# Designing a minibinder against Fusobacterium thioredoxin

An arginine, long and positively charged, stands out on a strand of the target, thioredoxin from Fusobacterium, in a site that also takes in helices and a loop. The binder is an 89-residue miniprotein. All structures and binding outcomes here are computed, not measured.

Target sequence: MSSLINLNEITFKEEVINNKGIVIVDFWAEWCGPCKVLAPILEEISEEGKVKIYKVNVDENPSLAGQFGIKSIPTMVVFENGIRVDQVVGLRPKEEIKEKLAAY

Starting binder: ELVFTFESKELAREFAQKTQEEYQDLEINGASLWLVIELKKDKDGKYNVDISFFIFGDISKLSKSELKEFEKAAEENKKRFKKLYKKFQ

Here is the predicted structure of the unmutated complex.
């Protein structure tokens, strides 16, 4: 079980859109094998304390996934001060994800 | 959906932040008008601020009149953002 918090439409607004900092949202589903491989990587990055990382289950939140144009999973969307500034599609090594985040 | 284009990433970011600060929200019966902003670099090297409005929440409780209020609010915000954009030119 992931220690990262799953969001819904209500908590997404407060935790992501209204967040002043850097937030990563991992769009995932139970049927997604690569998503399960990504989860512990994101937990390690979250423990380093530099970014907030949340999850959105696309089966439980199809409208939210649709509004952000999520076409495949896993997809990580990067928000800076509530503004979508980047995304990472698919499973990636921890160091590649960290390198992308270093620019923020 | 509105798209605003800038030559500079810094100006695009500043504009995007200003739209978050200046937009007028609307909440009726647990549904709210959401401003969703995306900052993208296009193929020509320019920076786009894509702005979309969505109604989030339980829309099944909204009357036709209340849905029109959300449409009106979105249109008023679009006018506000177009005026703001001229100041960044």
């Amino acid at each position: 079980m992931s220690s990262l918090i799953n969001l819904n439409e209500i908590t997404f607004k407060e935790e992501v859109i209204n967040n002043k900092g850097i937030v990563i949202v991992d769009f995932w589903a139970e049927w997604c094998g690569p998503c399960k491989v990504l989860a512990p990587i994101l937990e390690e990055i979250s423990e380093e304390g530099k970014v907030k990382i949340y999850k959105v289950n696309v089966d439980e939140n199809p409208s939210l996934a649709g509004q952000f144009g999520i076409k495949s999973i896993p997809t990580m969307v990067v928000f800076e001060n509530g503004i979508r500034v980047d995304q990472v599609v698919g499973l990636r090594p921890k160091e590649e994800i960290k390198e992308k985040l270093a620019a923020y | 959906e509105l798209v605003f284009t800038f030559e500079s990433k810094e100006l695009a970011r500043e504009f995007a932040q200003k739209t978050q600060e200046e937009y007028q929200d609307l909440e009726i019966n647990g549904a709210s008008l959401w401003l969703v902003i995306e900052l993208k670099k296009d193929k020509d090297g320019k920076y786009n601020v894509d702005i979309s409005f969505f109604i989030f929440g339980d829309i099944s409780k909204l009357s036709k009149s209340e849905l029109k209020e959300f449409e009106k609010a979105a249109e008023e915000n679009k006018k506000r953002f177009k005026k703001l954009y001229k100041k960044f030119q």

Each design is made from, and compared with, the best so far, called the parent. Mutations are always in the binder.

## Design 1

Problem: What does Q20K, in helix 1, do to the starting binder?

Solution: It is predicted to boost binding. The starting binder cannot be placed reliably, whereas Lys20 hydrogen-bonds to the backbone of target Ile17 and Asn81. Its long, amine-tipped side chain plausibly anchors the helix. Q20K is kept.

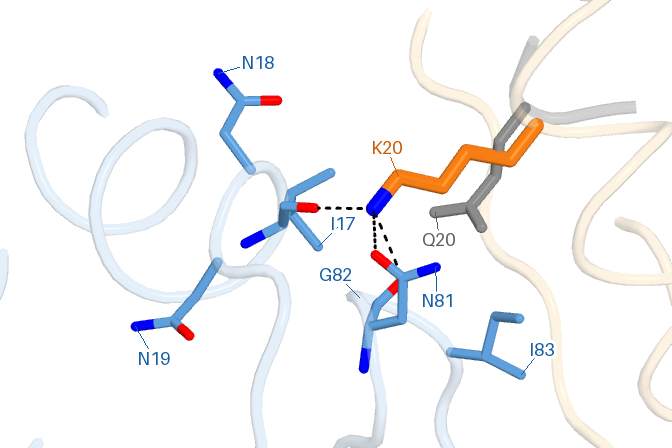
Q20K near target Ile17, Asn81 and Ile83, with the old side chain gray, the new one orange and target residues blue. The close-ups each come from a single predicted structure, whose polar contacts are dashed; the text goes by what most predictions agree on, which may be fewer bonds.

## Design 2

Problem: K9I removes a charge from helix 1. Does it matter?

Solution: The ranking hardly moves, and the parent stays. Neither lysine nor isoleucine makes a lasting target contact here.

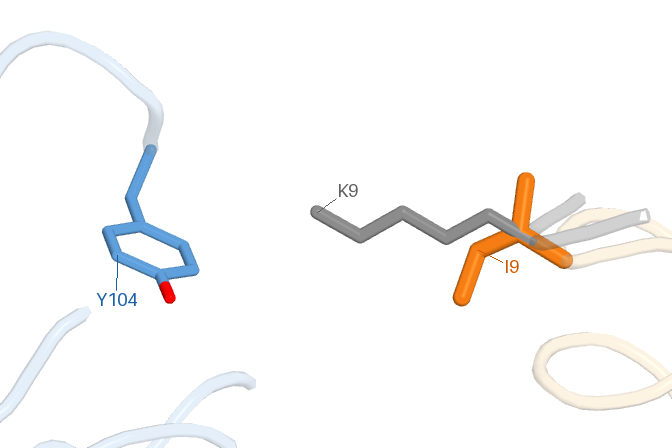
K9I, shown with target Tyr104.

## Design 3

Problem: How do I37E in strand 3 and F54V in strand 4 fare together?

Solution: Predicted affinity is about unchanged, and neither is kept. Like isoleucine, Glu37 lies against target Ile83 and bonds backbone to backbone with target Arg84, a link that needs no particular side chain. Val54 still meets target Gln67, although binder Lys20 loses its bond to target Asn81.

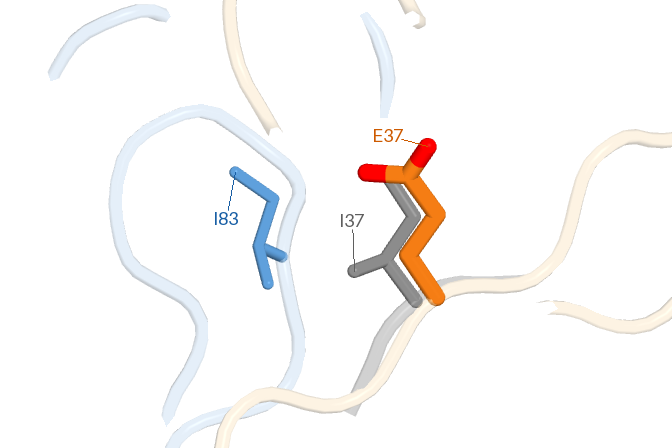
I37E beside target Ile83.

## Design 4

Problem: What follows when R13V in helix 1 and E38Q in strand 3 each remove a charge?

Solution: The modelled interaction gets weaker, so both are dropped. Val13 loses arginine's salt bridge to target Glu80. Gln38 still rests against target Arg84, but a hydrogen bond replaces their salt bridge. Lost charge pairing is the likely cost, at either position or both.

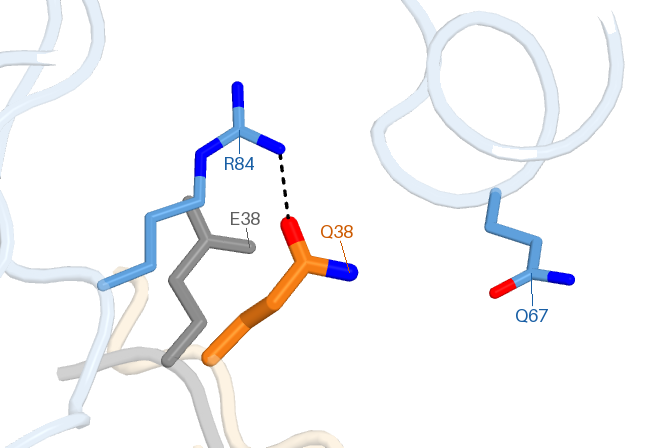
E38Q with target Gln67 and Arg84.

## Design 5

Problem: L39E puts an acid in strand 3. What is the effect?

Solution: Predicted affinity is lower, and Leu39 stays. Glu39 preserves the backbone bond to target Arg84, but leans on target Ile83 instead of Val85. A carboxylate probably suits these nonpolar neighbours less well than leucine does.

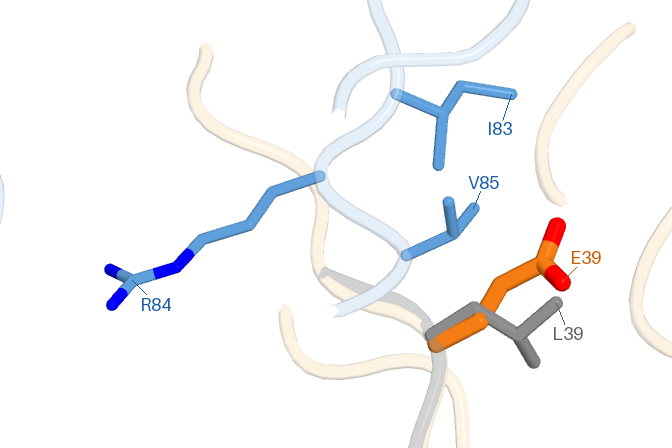
L39E alongside target Ile83, Arg84 and Val85.

## Design 6

Problem: What happens with A16V in helix 1 plus L39N in strand 3?

Solution: The design is far less likely to bind, by the model, and is discarded. In the parent, Ala16 nestles against target Ile83 and Leu39 against target Val85. Crowding by valine or the polarity of asparagine could be responsible, but the variant has no reliable placement to inspect.

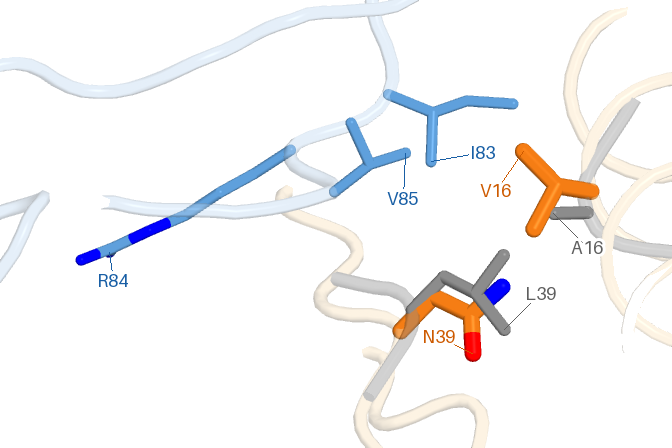
L39N and A16V laid onto the parent's pose, with target Ile83, Arg84 and Val85.

## Design 7

Problem: E1G changes the binder's first residue, and W34M changes strand 3. How does the pair rank?

Solution: It ranks higher and becomes the parent. Met34 retains tryptophan's contacts with target Phe12 and Ile17 but releases target Lys13, which gains a salt bridge with binder Asp25. The backbone of binder Gly57 also bonds to target Glu9. Position 1 has no stable contact, so the slimmer, flexible methionine seems the likelier cause, though it is not tested alone.

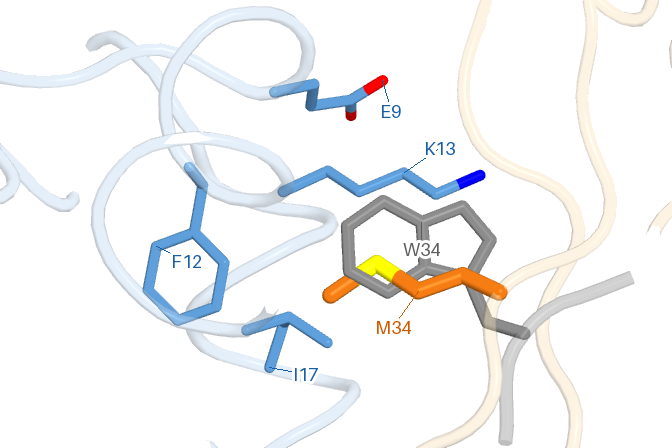
W34M among target Glu9, Phe12, Lys13 and Ile17.

## Design 8

Problem: What comes of combining G30I in a loop, V36I in strand 3 and F70L in helix 2?

Solution: Predicted affinity is much higher, and all three are carried forward. Ile36, a carbon larger than valine, reaches target Gln67 as well as Phe68. Binder Phe54 gains target Glu9, Ser63 and Leu64, while binder Phe56 leaves target Leu64 and Gln67, and binder Gln17 loses its hydrogen bond to target Asn81. This repacking may explain the gain. Positions 30 and 70 form no persistent contacts but could contribute indirectly.

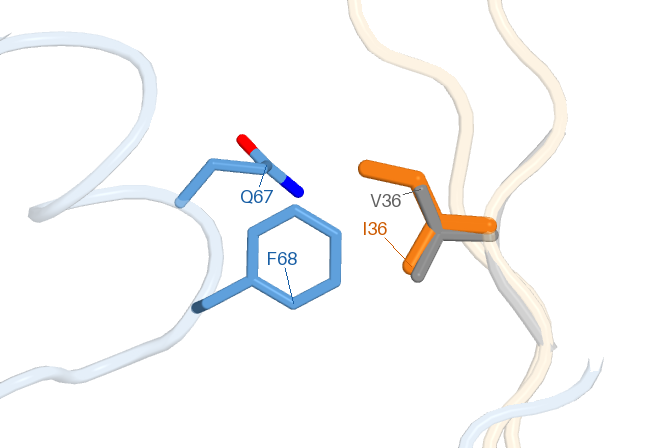
V36I beside target Gln67 and Phe68.

## Design 9

Problem: I37L moves a side-chain branch in strand 3. Does the prediction change?

Solution: The design ranks about level with the parent, which stays. Leu37 keeps the contact with target Ile83 and the backbone bond to target Arg84. Binder Lys20 rearranges and sheds some contacts, with no evident net effect.

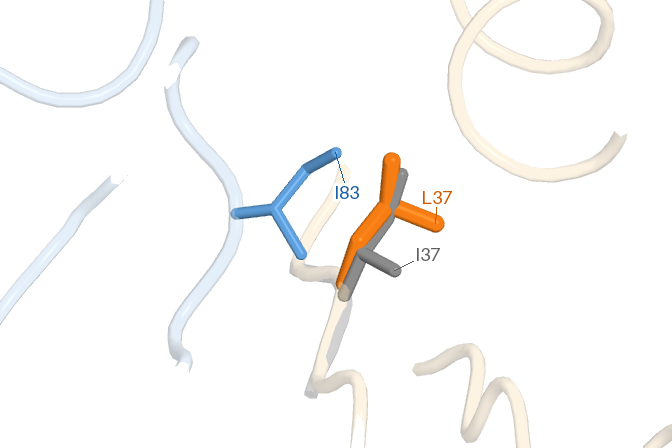
I37L next to target Ile83.

## Design 10

Problem: What if I37L comes with Q17L in helix 1 and F56I in strand 4?

Solution: The modelled interaction gets stronger, and all three enter the parent. Binder Leu17 settles against target Asn81 and Ile83, which glutamine only grazed. Leu37 keeps its partners, and Ile56, like phenylalanine, covers target Glu9, Ile10 and Lys13. Since I37L alone is neutral, added nonpolar packing by Leu17 is a reasonable explanation, but F56I may share the credit.

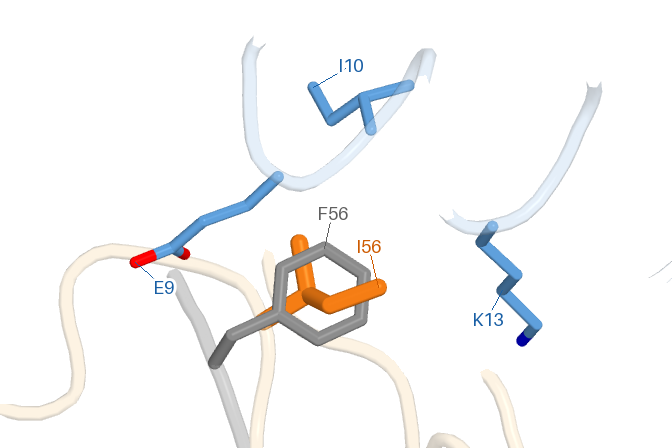
F56I with target Glu9, Ile10 and Lys13.

## Design 11

Problem: How does the binder respond to Q24N in a loop, S52K in strand 4 and E69R in helix 2?

Solution: The set is predicted to diminish binding and is dropped. Ser52 only brushes target Gln67, while Lys52 bonds to its backbone, and binder Ser32 gains a bond to target Lys13. However, binder Ile36, Phe54 and Ile56 lose contact with target Gln67, Glu9 and Ile10, respectively. Positions 24 and 69 have no consistent target partner.

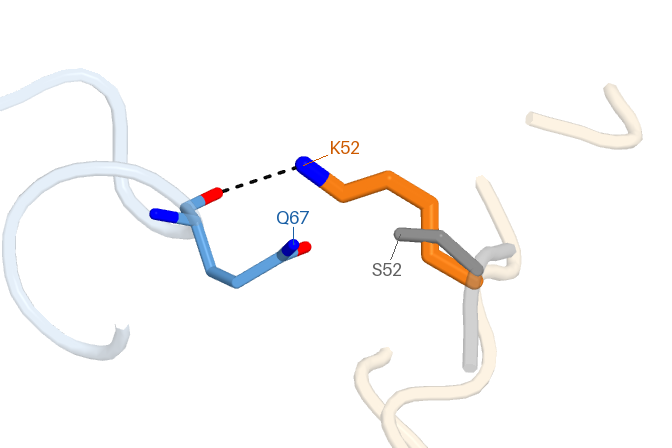
S52K near target Gln67.

## Design 12

Problem: What do Q24N and S52K do without E69R?

Solution: They also rank lower than the parent, so the loss does not require E69R. The new hydrogen bonds recur, and binder Ile36 again parts from target Gln67. Neither mutation is kept.

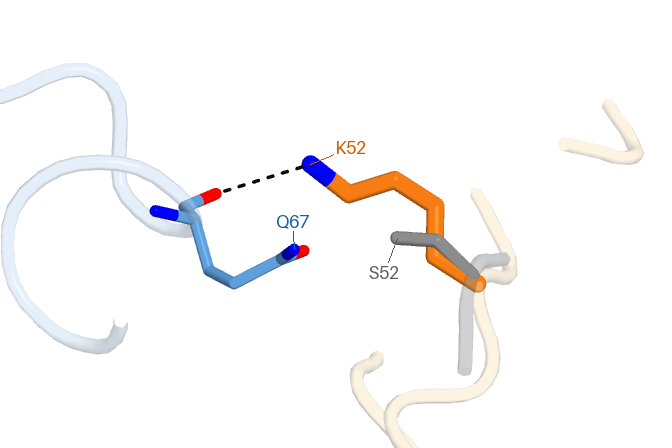
S52K beside target Gln67.

## Design 13

Problem: And S52K by itself?

Solution: Predicted affinity is again lower, so Ser52 stays. Lys52 now merely skims target Gln67, and binder Phe54 loses target Glu9. Every Lys52 design separates binder Ile36 from target Gln67, suggesting that the long side chain disturbs packing worth more than the hydrogen bond binder Ser32 gains each time.

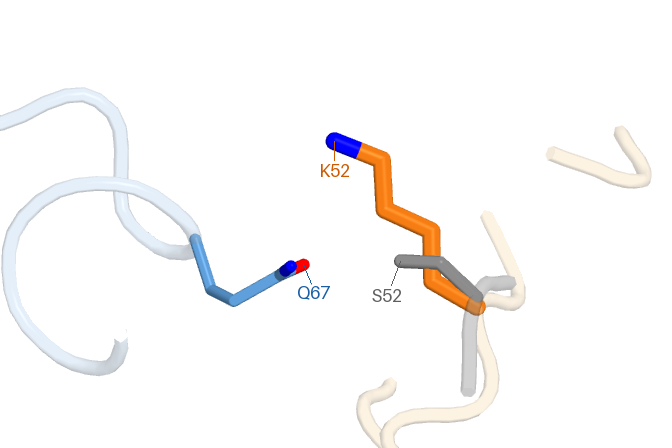
S52K, shown with target Gln67.

## Design 14

Problem: L35Y, I36K and L39H all alter strand 3. What results?

Solution: The modelled interaction gets far weaker, and the parent stands. The binder shifts, with Tyr35 taking over the backbone bond to target Arg84 from position 39. Lys36 abandons target Gln67 and Phe68 and sits by Arg84, where like charges probably repel. Target Lys13 switches its salt bridge from binder Asp25 to Glu27, and binder Met34 trades target Phe12 for Phe68. No single mutation can be blamed.

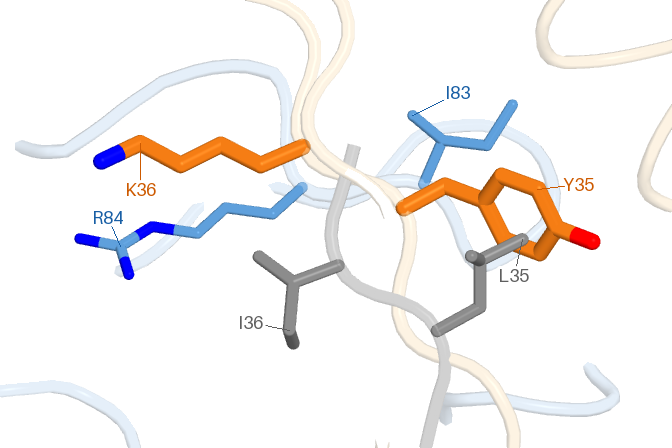
I36K and L35Y near target Ile83 and Arg84, with the old binder laid onto the new pose.

## Design 15

Problem: L11D adds an acid to helix 1, and D25N removes one from a loop. What is the balance?

Solution: Predicted affinity holds roughly steady, and neither is adopted. Position 11 has no regular target contact. Asn25 gives up the salt bridge to target Lys13, so that pairing appears dispensable.

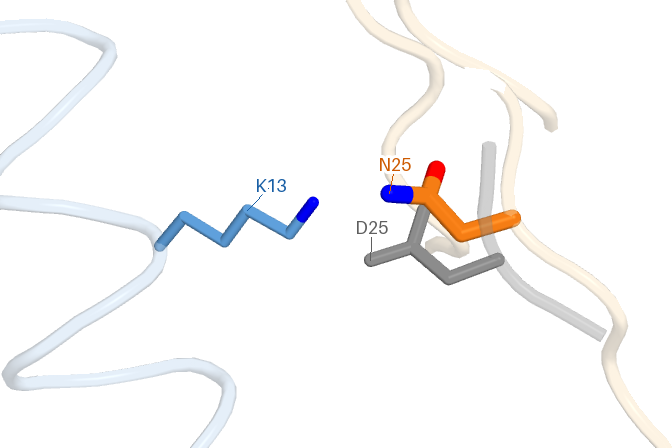
D25N near target Lys13.

## Design 16

Problem: What is the effect of smaller residues, L35G in strand 3 and F54T in strand 4?

Solution: By the model, this design is less likely to bind, and it is set aside. Thr54 hydrogen-bonds to target Gln67 but lacks the ring's reach to target Glu9, Ser63 and Leu64. Valine is tolerated in Design 3, perhaps because Phe54 does not yet make those contacts there. Position 35 only grazes target Ile17 either way, though glycine could loosen the strand.

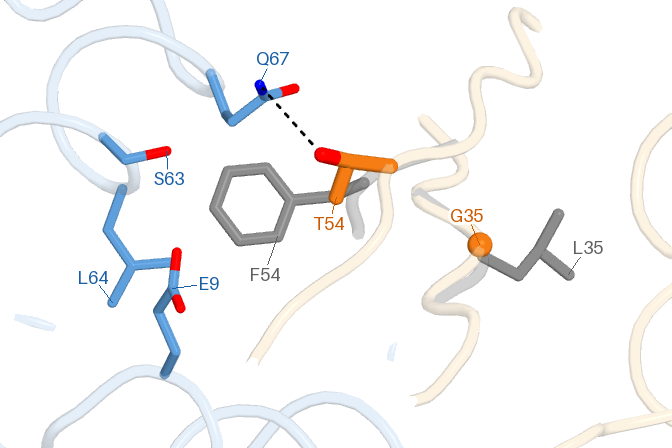
F54T and L35G with target Glu9, Ser63, Leu64 and Gln67.

## The resulting binder

Design 10 is the best overall, carrying E1G, Q17L, Q20K, G30I, W34M, V36I, I37L, F56I and F70L. It ranks far higher than the start, and its interface is predicted with confidence.

Final sequence: GLVFTFESKELAREFALKTKEEYQDLEINIASLMLILELKKDKDGKYNVDISFFIIGDISKLSKSELKELEKAAEENKKRFKKLYKKFQ

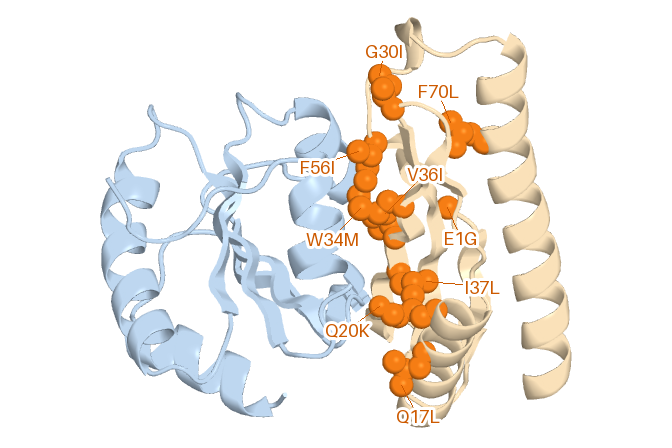
The final complex, with the target pale blue, the binder pale orange and side chains that differ from the start as orange spheres.

## What this target wants

The predictions favor a binder strand whose backbone pairs with target Arg84 through positions 37 and 39. The side chain at 37 appears tolerant, while leucine is preferred at 39. Binder Glu38 and Arg13 are best retained, since neutralizing them together lowers predicted affinity.

Against the target's helices, the favored side chains are nonpolar: flexible Met34 on target Phe12 and Ile17, Ile36 on target Gln67 and Phe68, aromatic Phe54 across target Glu9, Ser63, Leu64 and Gln67, and Ile56 by target Ile10. In binder helix 1, the predictions favor Lys20 for bonding to the target's backbone, with small Ala16 and nonpolar Leu17 against target Ile83.

They argue against lysine at binder position 52 and polar residues at 39. On the less direct evidence of combined mutations, they also discourage a positive charge at 36, and threonine at 54 paired with glycine at 35. In these models, an added hydrogen bond repeatedly fails to make up for lost packing.